The surface we want to cover is mostly helical. One stretch of the target offers W30, V33, L34, R38 and A41; another runs from A116 through F117, A119, G120 and F123 to A126 and L127. Strands add F46, T110 and L112, and loops add K28, S29, K43, V124 and P125. So picture a largely greasy patch with a few positive charges, K28, R38 and K43, around it.

The target is a bacterial NAD-dependent epimerase/dehydratase domain-containing protein, and the sequence shown may be one domain of it.

Target sequence: MLLEEMAAGTVEALIGRAPEFYGPGKTKSWSNVLVFDRIRAGKRPFVPVSASTRRSLIWTPDAGRALALLGNTPDAFGQTWHLPIDQNRLTYRQMIEIASQVTDRKIRYTVLPRAAFVAGARFVPALREANELLPRYRGDNLFDTSRFAERFPDFRVTSYRRGIEEILTQS

The binder is a nanobody, a single antibody domain that reaches its target mainly through three loops, CDR1, CDR2 and CDR3. I number both chains straight along the sequence, not by an antibody scheme.

Starting binder sequence: QVQLQESGGGLVQAGGSLRLSCAASGNTFDIMAMGWYRQAPGKEREFVAGIDFFGSNYADSVKGRFTISRDNAKNTVYLQMNSLKPEDTAVYYCAAMLFPSPKLYWGQGTQVTVSS

Folding the sequences together gives this model.
């Protein structure tokens, strides 16, 4: 997933690329909308496509901090950067297990197969844009951020556990 | 299971405006998308506008004149209809699609009549 705000206006000579976002507040991503927000509301999470493939997610506040750092680093301009993520990639099954630990609740989930999204788009055409993302969920998503980590070794990313804790304990 | 209740239909002059509302109750967290369809006499039901987690989409015939929006706190979607034309006359139906089954639920419909 490309960060439109980072690419659109303030960084003509500087581009940050990011995988799917997750985060606090009204973060609009499948991970937030289908999984974490439903868990926070006491509802059964829906897992898109597969619960067993590893996901690369970027914590929204970390993306902002990373872009600010790049914007204040003169030699970062004129380049494309992959923004930093927690490299301990998890599956949705593992993320839901963390959510169970954080909330002290047994959380069961429903995997939504690709066919459900395709069938939905036949009835509600507004879903067609969302369906373009489905192939990305069938396999591991291994977003490489090693260049950023080499340049900025002291930059700390939020762990998936800490991010999930923050989402689920937010009021 | 979800119930949908439309309101806001009525009679309006060409060039006028109406705002339709659709309140959802029941399994509202399971709703993936909501939208509006319409059916004019003697015609098939056609898509007007839809809204999901990522945005909205419109039929070509209403783009620029109609706006769909959502109030999540009230589980309600709205259809703001501006610059109405006589050809917009129809029964307008609210629809919702729920996960995990790709099934549409329909409201009872509300009549919109645009006089010339």

Every structure and every binding outcome here is computed by a structure prediction model; nothing has been measured. Each round tries one mutation on the parent sequence, meaning the best design so far.

## Round 1: P102->V

We begin in CDR3. The binder's P102 rests against the target's A119, and the mutation swaps this rigid residue for valine, also nonpolar but more flexible in its backbone.

The predicted effect of P102->V on binding is negative, so P102 stays. The model can't place the variant reliably, so we have no new contacts to read. Perhaps the loop needs proline's stiffness, since greasy character alone doesn't rescue it.

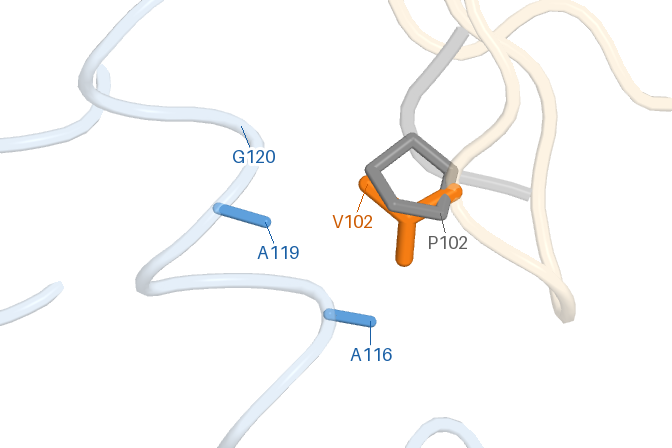
P102->V near the target's A116, A119 and G120, with the old side chain in gray, the new one in orange and the target's residues in blue. Each close-up shows one of several predicted models, with close polar atoms joined by dashes; a bond that most other predictions lack is treated as absent in the text.

## Round 2: F29->R

Now CDR1. The binder's F29 has its ring against the target's A41 and K43, while its backbone hydrogen-bonds to the target's R38. The mutation puts a long, positively charged arginine there.

If I had to sum up F29->R in a word, it'd be worse, as predictions go. The parent sequence is unchanged. Again there is no dependable pose. The likely trouble is charge: arginine arrives where the target already shows R38 and K43.

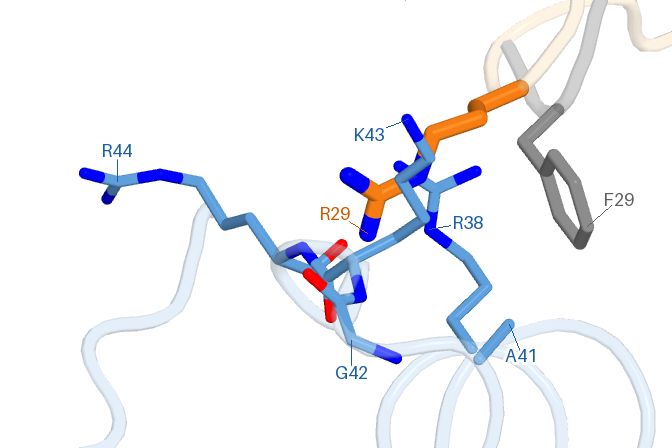
F29->R laid onto the earlier design's pose, with the target's R38, A41, G42, K43 and R44.

## Round 3: D30->E

Next door, the binder's D30 forms a salt bridge with the target's R38. Glutamate keeps the negative charge and adds one carbon of length.

The modelled effect of D30->E on binding is detrimental, and we keep aspartate. The model finds no placement it trusts, so the fate of the salt bridge is unknown. Since the charge is the same, the extra length is the natural suspect.

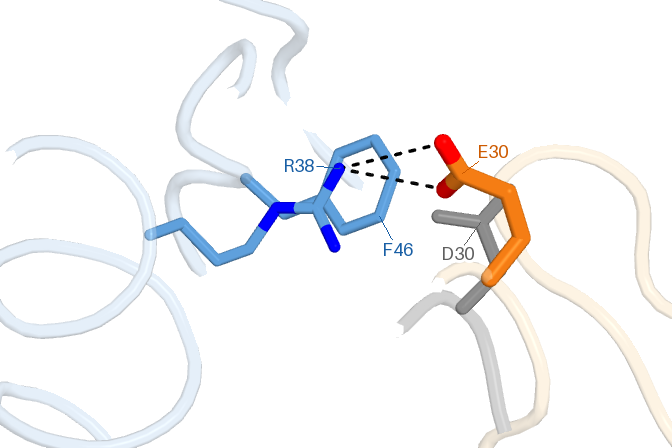
D30->E beside the target's R38 and F46.

## Round 4: A33->Q

Still in CDR1, the binder's small A33 sits against the target's V124 and L127. Glutamine is larger and polar.

Carrying A33->Q, the binder is probably weaker than the parent sequence, which goes forward as it was. No trustworthy pose comes back here either. My inference is that a bulky amide suits this nonpolar spot poorly.

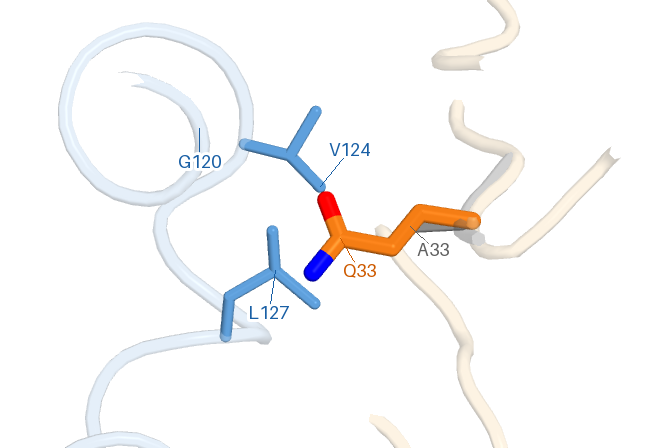
A33->Q laid onto the earlier design's pose, with the target's G120, V124 and L127.

## Round 5: D30->N

Back to the binder's D30 and its salt bridge with the target's R38. This time the size is nearly preserved and the negative charge goes.

D30->N: a worse binder, by prediction. Aspartate stays. The interface isn't confidently resolved, but asparagine can't form a salt bridge with R38, and that loss probably matters. Set beside the glutamate round, it suggests that both charge and length count.

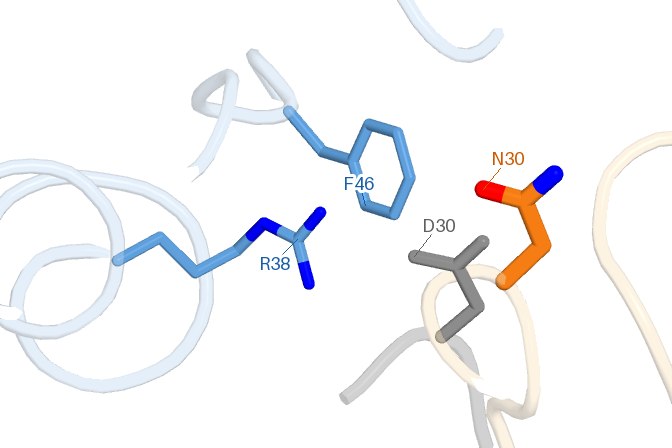
D30->N beside the target's R38 and F46.

## Round 6: L104->Y

Over to the far end of CDR3, where the binder's L104 lies against the target's F123. Tyrosine brings an aromatic ring and a hydroxyl.

The sequence containing L104->Y is predicted to bind with about the same tightness, so the parent sequence doesn't change. Y104 keeps the contact with F123 and its side chain hydrogen-bonds to the backbone of the target's A119. Meanwhile the binder's D52 and M97 both lose contact with the target's L127. Gains and losses may simply offset each other.

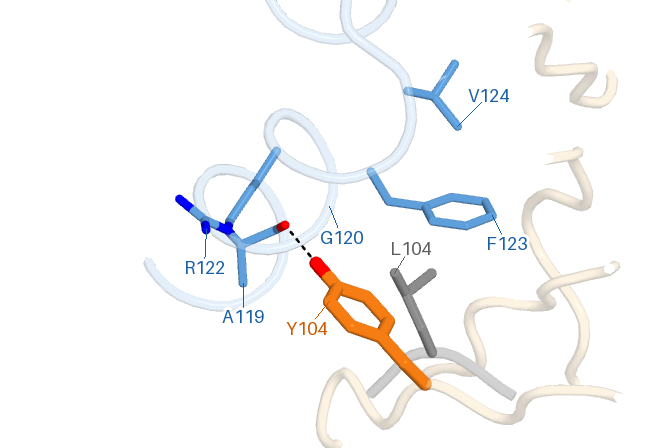
L104->Y with the target's A119, G120, R122, F123 and V124.

## Round 7: M97->F

Staying in CDR3, the binder's M97 touches the target's G120 and L127. The mutation trades a flexible, greasy side chain for a flat aromatic one.

The predicted effect of M97->F on binding is positive, and F97 enters the parent sequence. The new ring holds G120 and L127 and adds the target's V124. A few contacts from A33, D52 and F54 drop away, so it isn't gain everywhere. Still, a broad nonpolar ring plausibly suits this greasy patch.

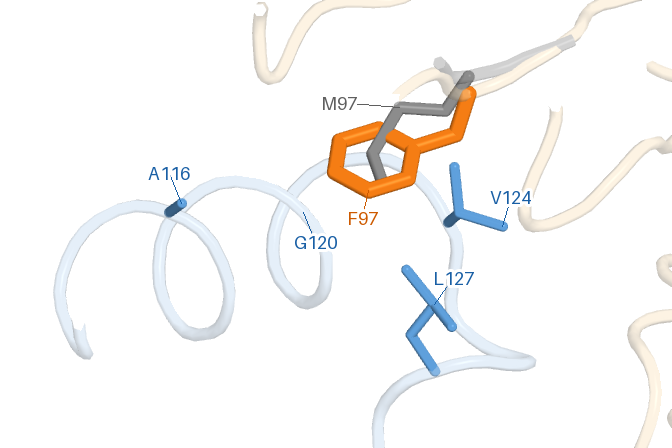
M97->F with the target's A116, G120, V124 and L127.

## Round 8: G35->N

The binder's G35, at the end of CDR1, has no steady contact with the target. Asparagine gives this position a polar side chain.

If I had to sum up G35->N in a word, it'd be better, and by a large predicted margin. N35 joins the parent sequence. Its side chain hydrogen-bonds to the backbone of the target's F123, a bond the binder's Y37 made before and now gives up. A33 and D52 also gain contact with the target's V124, while F47 loses P125. Asparagine can offer a hydrogen bond where glycine has no side chain, though one bond replacing another may not account for so large a gain.

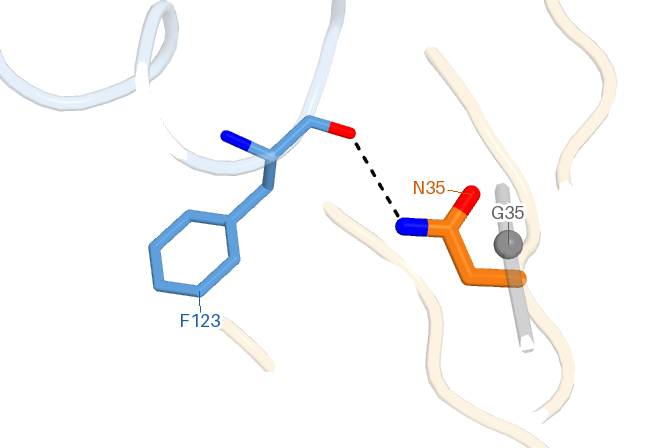
G35->N beside the target's F123.

## Round 9: N57->G

Into CDR2. In the current parent sequence, the binder's N57 sits against the target's P125. Glycine removes the side chain altogether.

The modelled effect of N57->G on binding is strongly detrimental, so N57 remains. G57 has no steady contact with the target, although the binder's M32 picks up L34. Losing the side chain's contact is the simplest explanation, perhaps helped by glycine's looser backbone.

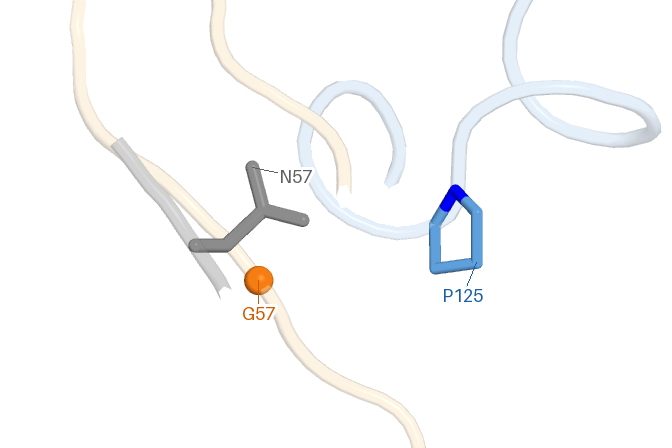
N57->G beside the target's P125.

## Round 10: F29->Y

We return to the binder's F29, which touches the target's R38, A41 and K43 and hydrogen-bonds to R38 through its backbone. Tyrosine keeps the ring and adds a hydroxyl.

Carrying F29->Y, the binder is probably stronger than the parent sequence, and Y29 is carried forward. The backbone hydrogen bond stays, as do the contacts with A41 and K43; only the side chain's contact with R38 goes. Nothing in that list explains the gain. The hydroxyl may simply be more at home in polar surroundings.

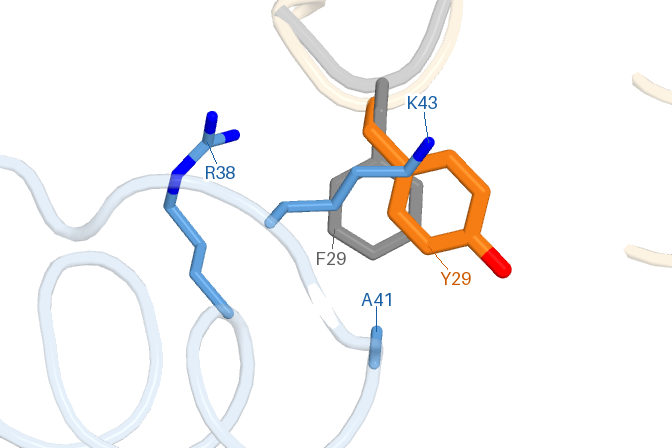
F29->Y with the target's R38, A41 and K43.

## Round 11: F97->W

Back to CDR3, where the binder's F97 now touches the target's G120, F123, V124 and L127. Tryptophan is aromatic too, but larger.

F97->W: a much worse binder, according to the model. Phenylalanine stays. W97 reaches the same four target residues, so the damage doesn't show at the position itself. Elsewhere, Y29 loses its backbone hydrogen bond to R38, and F54 loses K28 and S29. Tryptophan's extra bulk may be disturbing the fit.

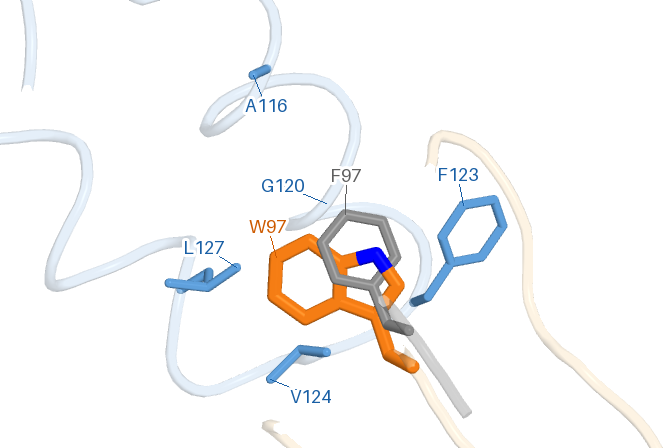
F97->W with the target's A116, G120, F123, V124 and L127.

## Round 12: F97->Y

Same position, same four target neighbors for the binder's F97. Tyrosine is close to phenylalanine in shape, with one added hydroxyl.

The sequence containing F97->Y is predicted to bind the target more loosely, and F97 holds its place. Y97 keeps all four contacts, and its side chain even gains a hydrogen bond to the backbone of G120. But Y29's backbone bond to R38 disappears again, and P102 loses A116. Perhaps a polar group costs more in this greasy setting than its new bond returns.

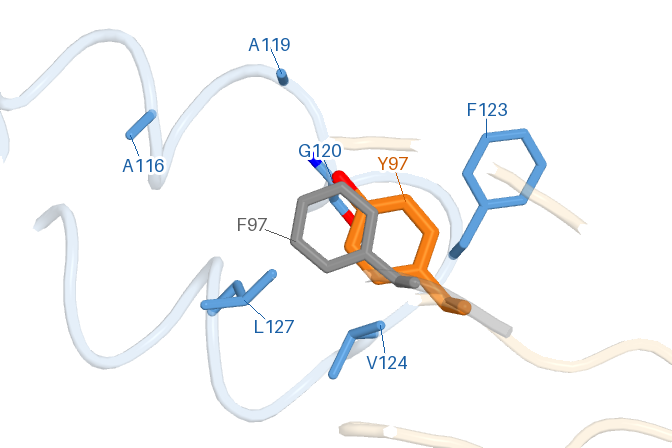
F97->Y with the target's A116, A119, G120, F123, V124 and L127.

## Round 13: N57->V

CDR2 once more, with the binder's N57 against the target's P125. Valine keeps a side chain but makes it nonpolar.

The predicted effect of N57->V on binding is negative, so asparagine stays. V57 touches the target's A126 instead of P125. One contact replaces another, which doesn't explain the drop; losing asparagine's polarity is a possible cause.

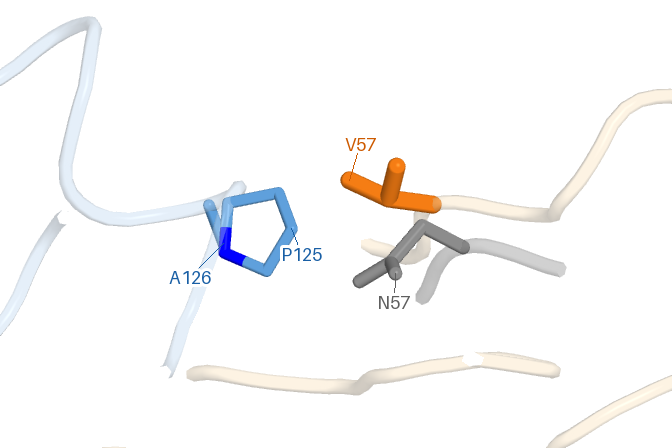
N57->V with the target's P125 and A126.

## Round 14: D30->I

The binder's D30 still holds its salt bridge with the target's R38. Isoleucine replaces the charge with a branched, greasy side chain.

If I had to sum up D30->I in a word, it'd be worse, and by a wide predicted margin. Aspartate remains. The model offers no reliable pose, but isoleucine can't pair with R38's charge, which is probably a large part of the problem.

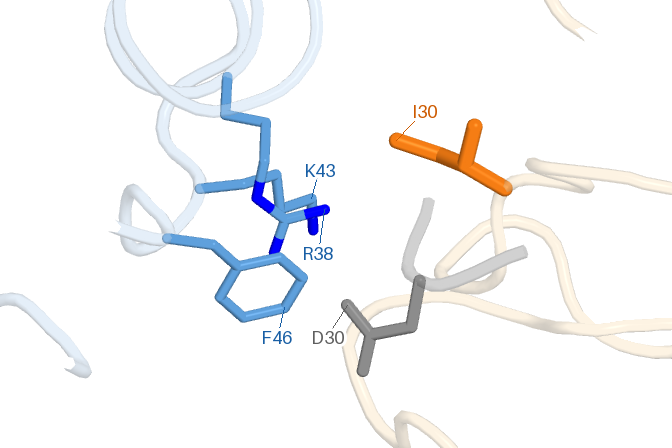
D30->I laid onto the earlier design's pose, with the target's R38, K43 and F46.

## Round 15: P100->E

Last, CDR3 again. The binder's P100 rests against the target's F46, and glutamate puts a flexible, negatively charged side chain there.

The modelled effect of P100->E on binding is strongly detrimental, and P100 stays. E100 still touches F46, but the neighboring F99 no longer does. A charge beside nonpolar F46 is a plausible misfit.

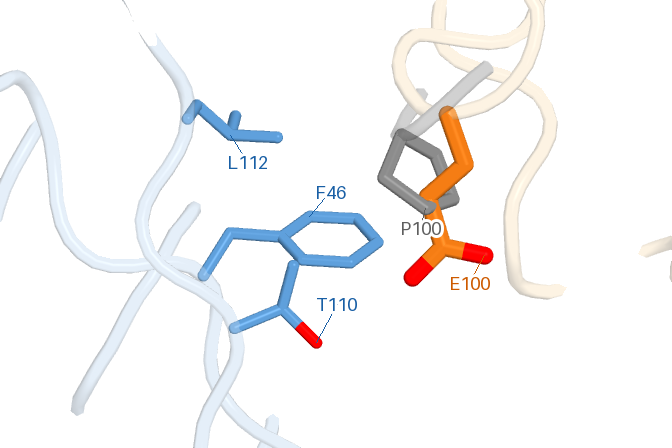
P100->E with the target's F46, T110 and L112.

## The sequence we finish with

The best design overall is the parent sequence as it stood after F29->Y. It differs from the start by Y29, N35 and F97, and is predicted to bind far better, with a confidently modelled interface.

Final binder sequence: QVQLQESGGGLVQAGGSLRLSCAASGNTYDIMAMNWYRQAPGKEREFVAGIDFFGSNYADSVKGRFTISRDNAKNTVYLQMNSLKPEDTAVYYCAAFLFPSPKLYWGQGTQVTVSS

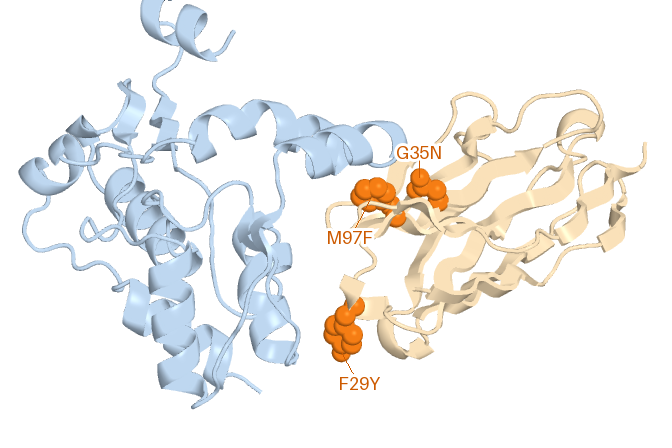
The whole final complex, with the target in pale blue, the binder in pale orange and the side chains that differ from the start as orange spheres.

## What this target wants from a binder

In CDR1, the predictions favor an aromatic residue at 29, tyrosine over phenylalanine, and disfavor arginine. At 30 they favor aspartate, facing the target's R38; glutamate, asparagine and isoleucine all fare worse. At 33, small alanine beats glutamine in the one test made. At 35, asparagine is strongly preferred to glycine, with a hydrogen bond to F123's backbone.

In CDR2, keep asparagine at 57: neither glycine nor valine replaces it, though the contacts don't fully say why.

In CDR3, position 97 wants phenylalanine, which does better than methionine, tryptophan or tyrosine against G120, F123, V124 and L127. Keep proline at 100, away from negative charge near F46, and proline rather than valine at 102. Position 104 seems more tolerant, with leucine and tyrosine about level.

The binder's F53, F54 and F99 also cover much of the greasy surface, but no round tests them. The broader lesson is to match the patch with well-sized nonpolar groups, place polar ones where they have a partner, and not to judge a mutation by its new contacts alone.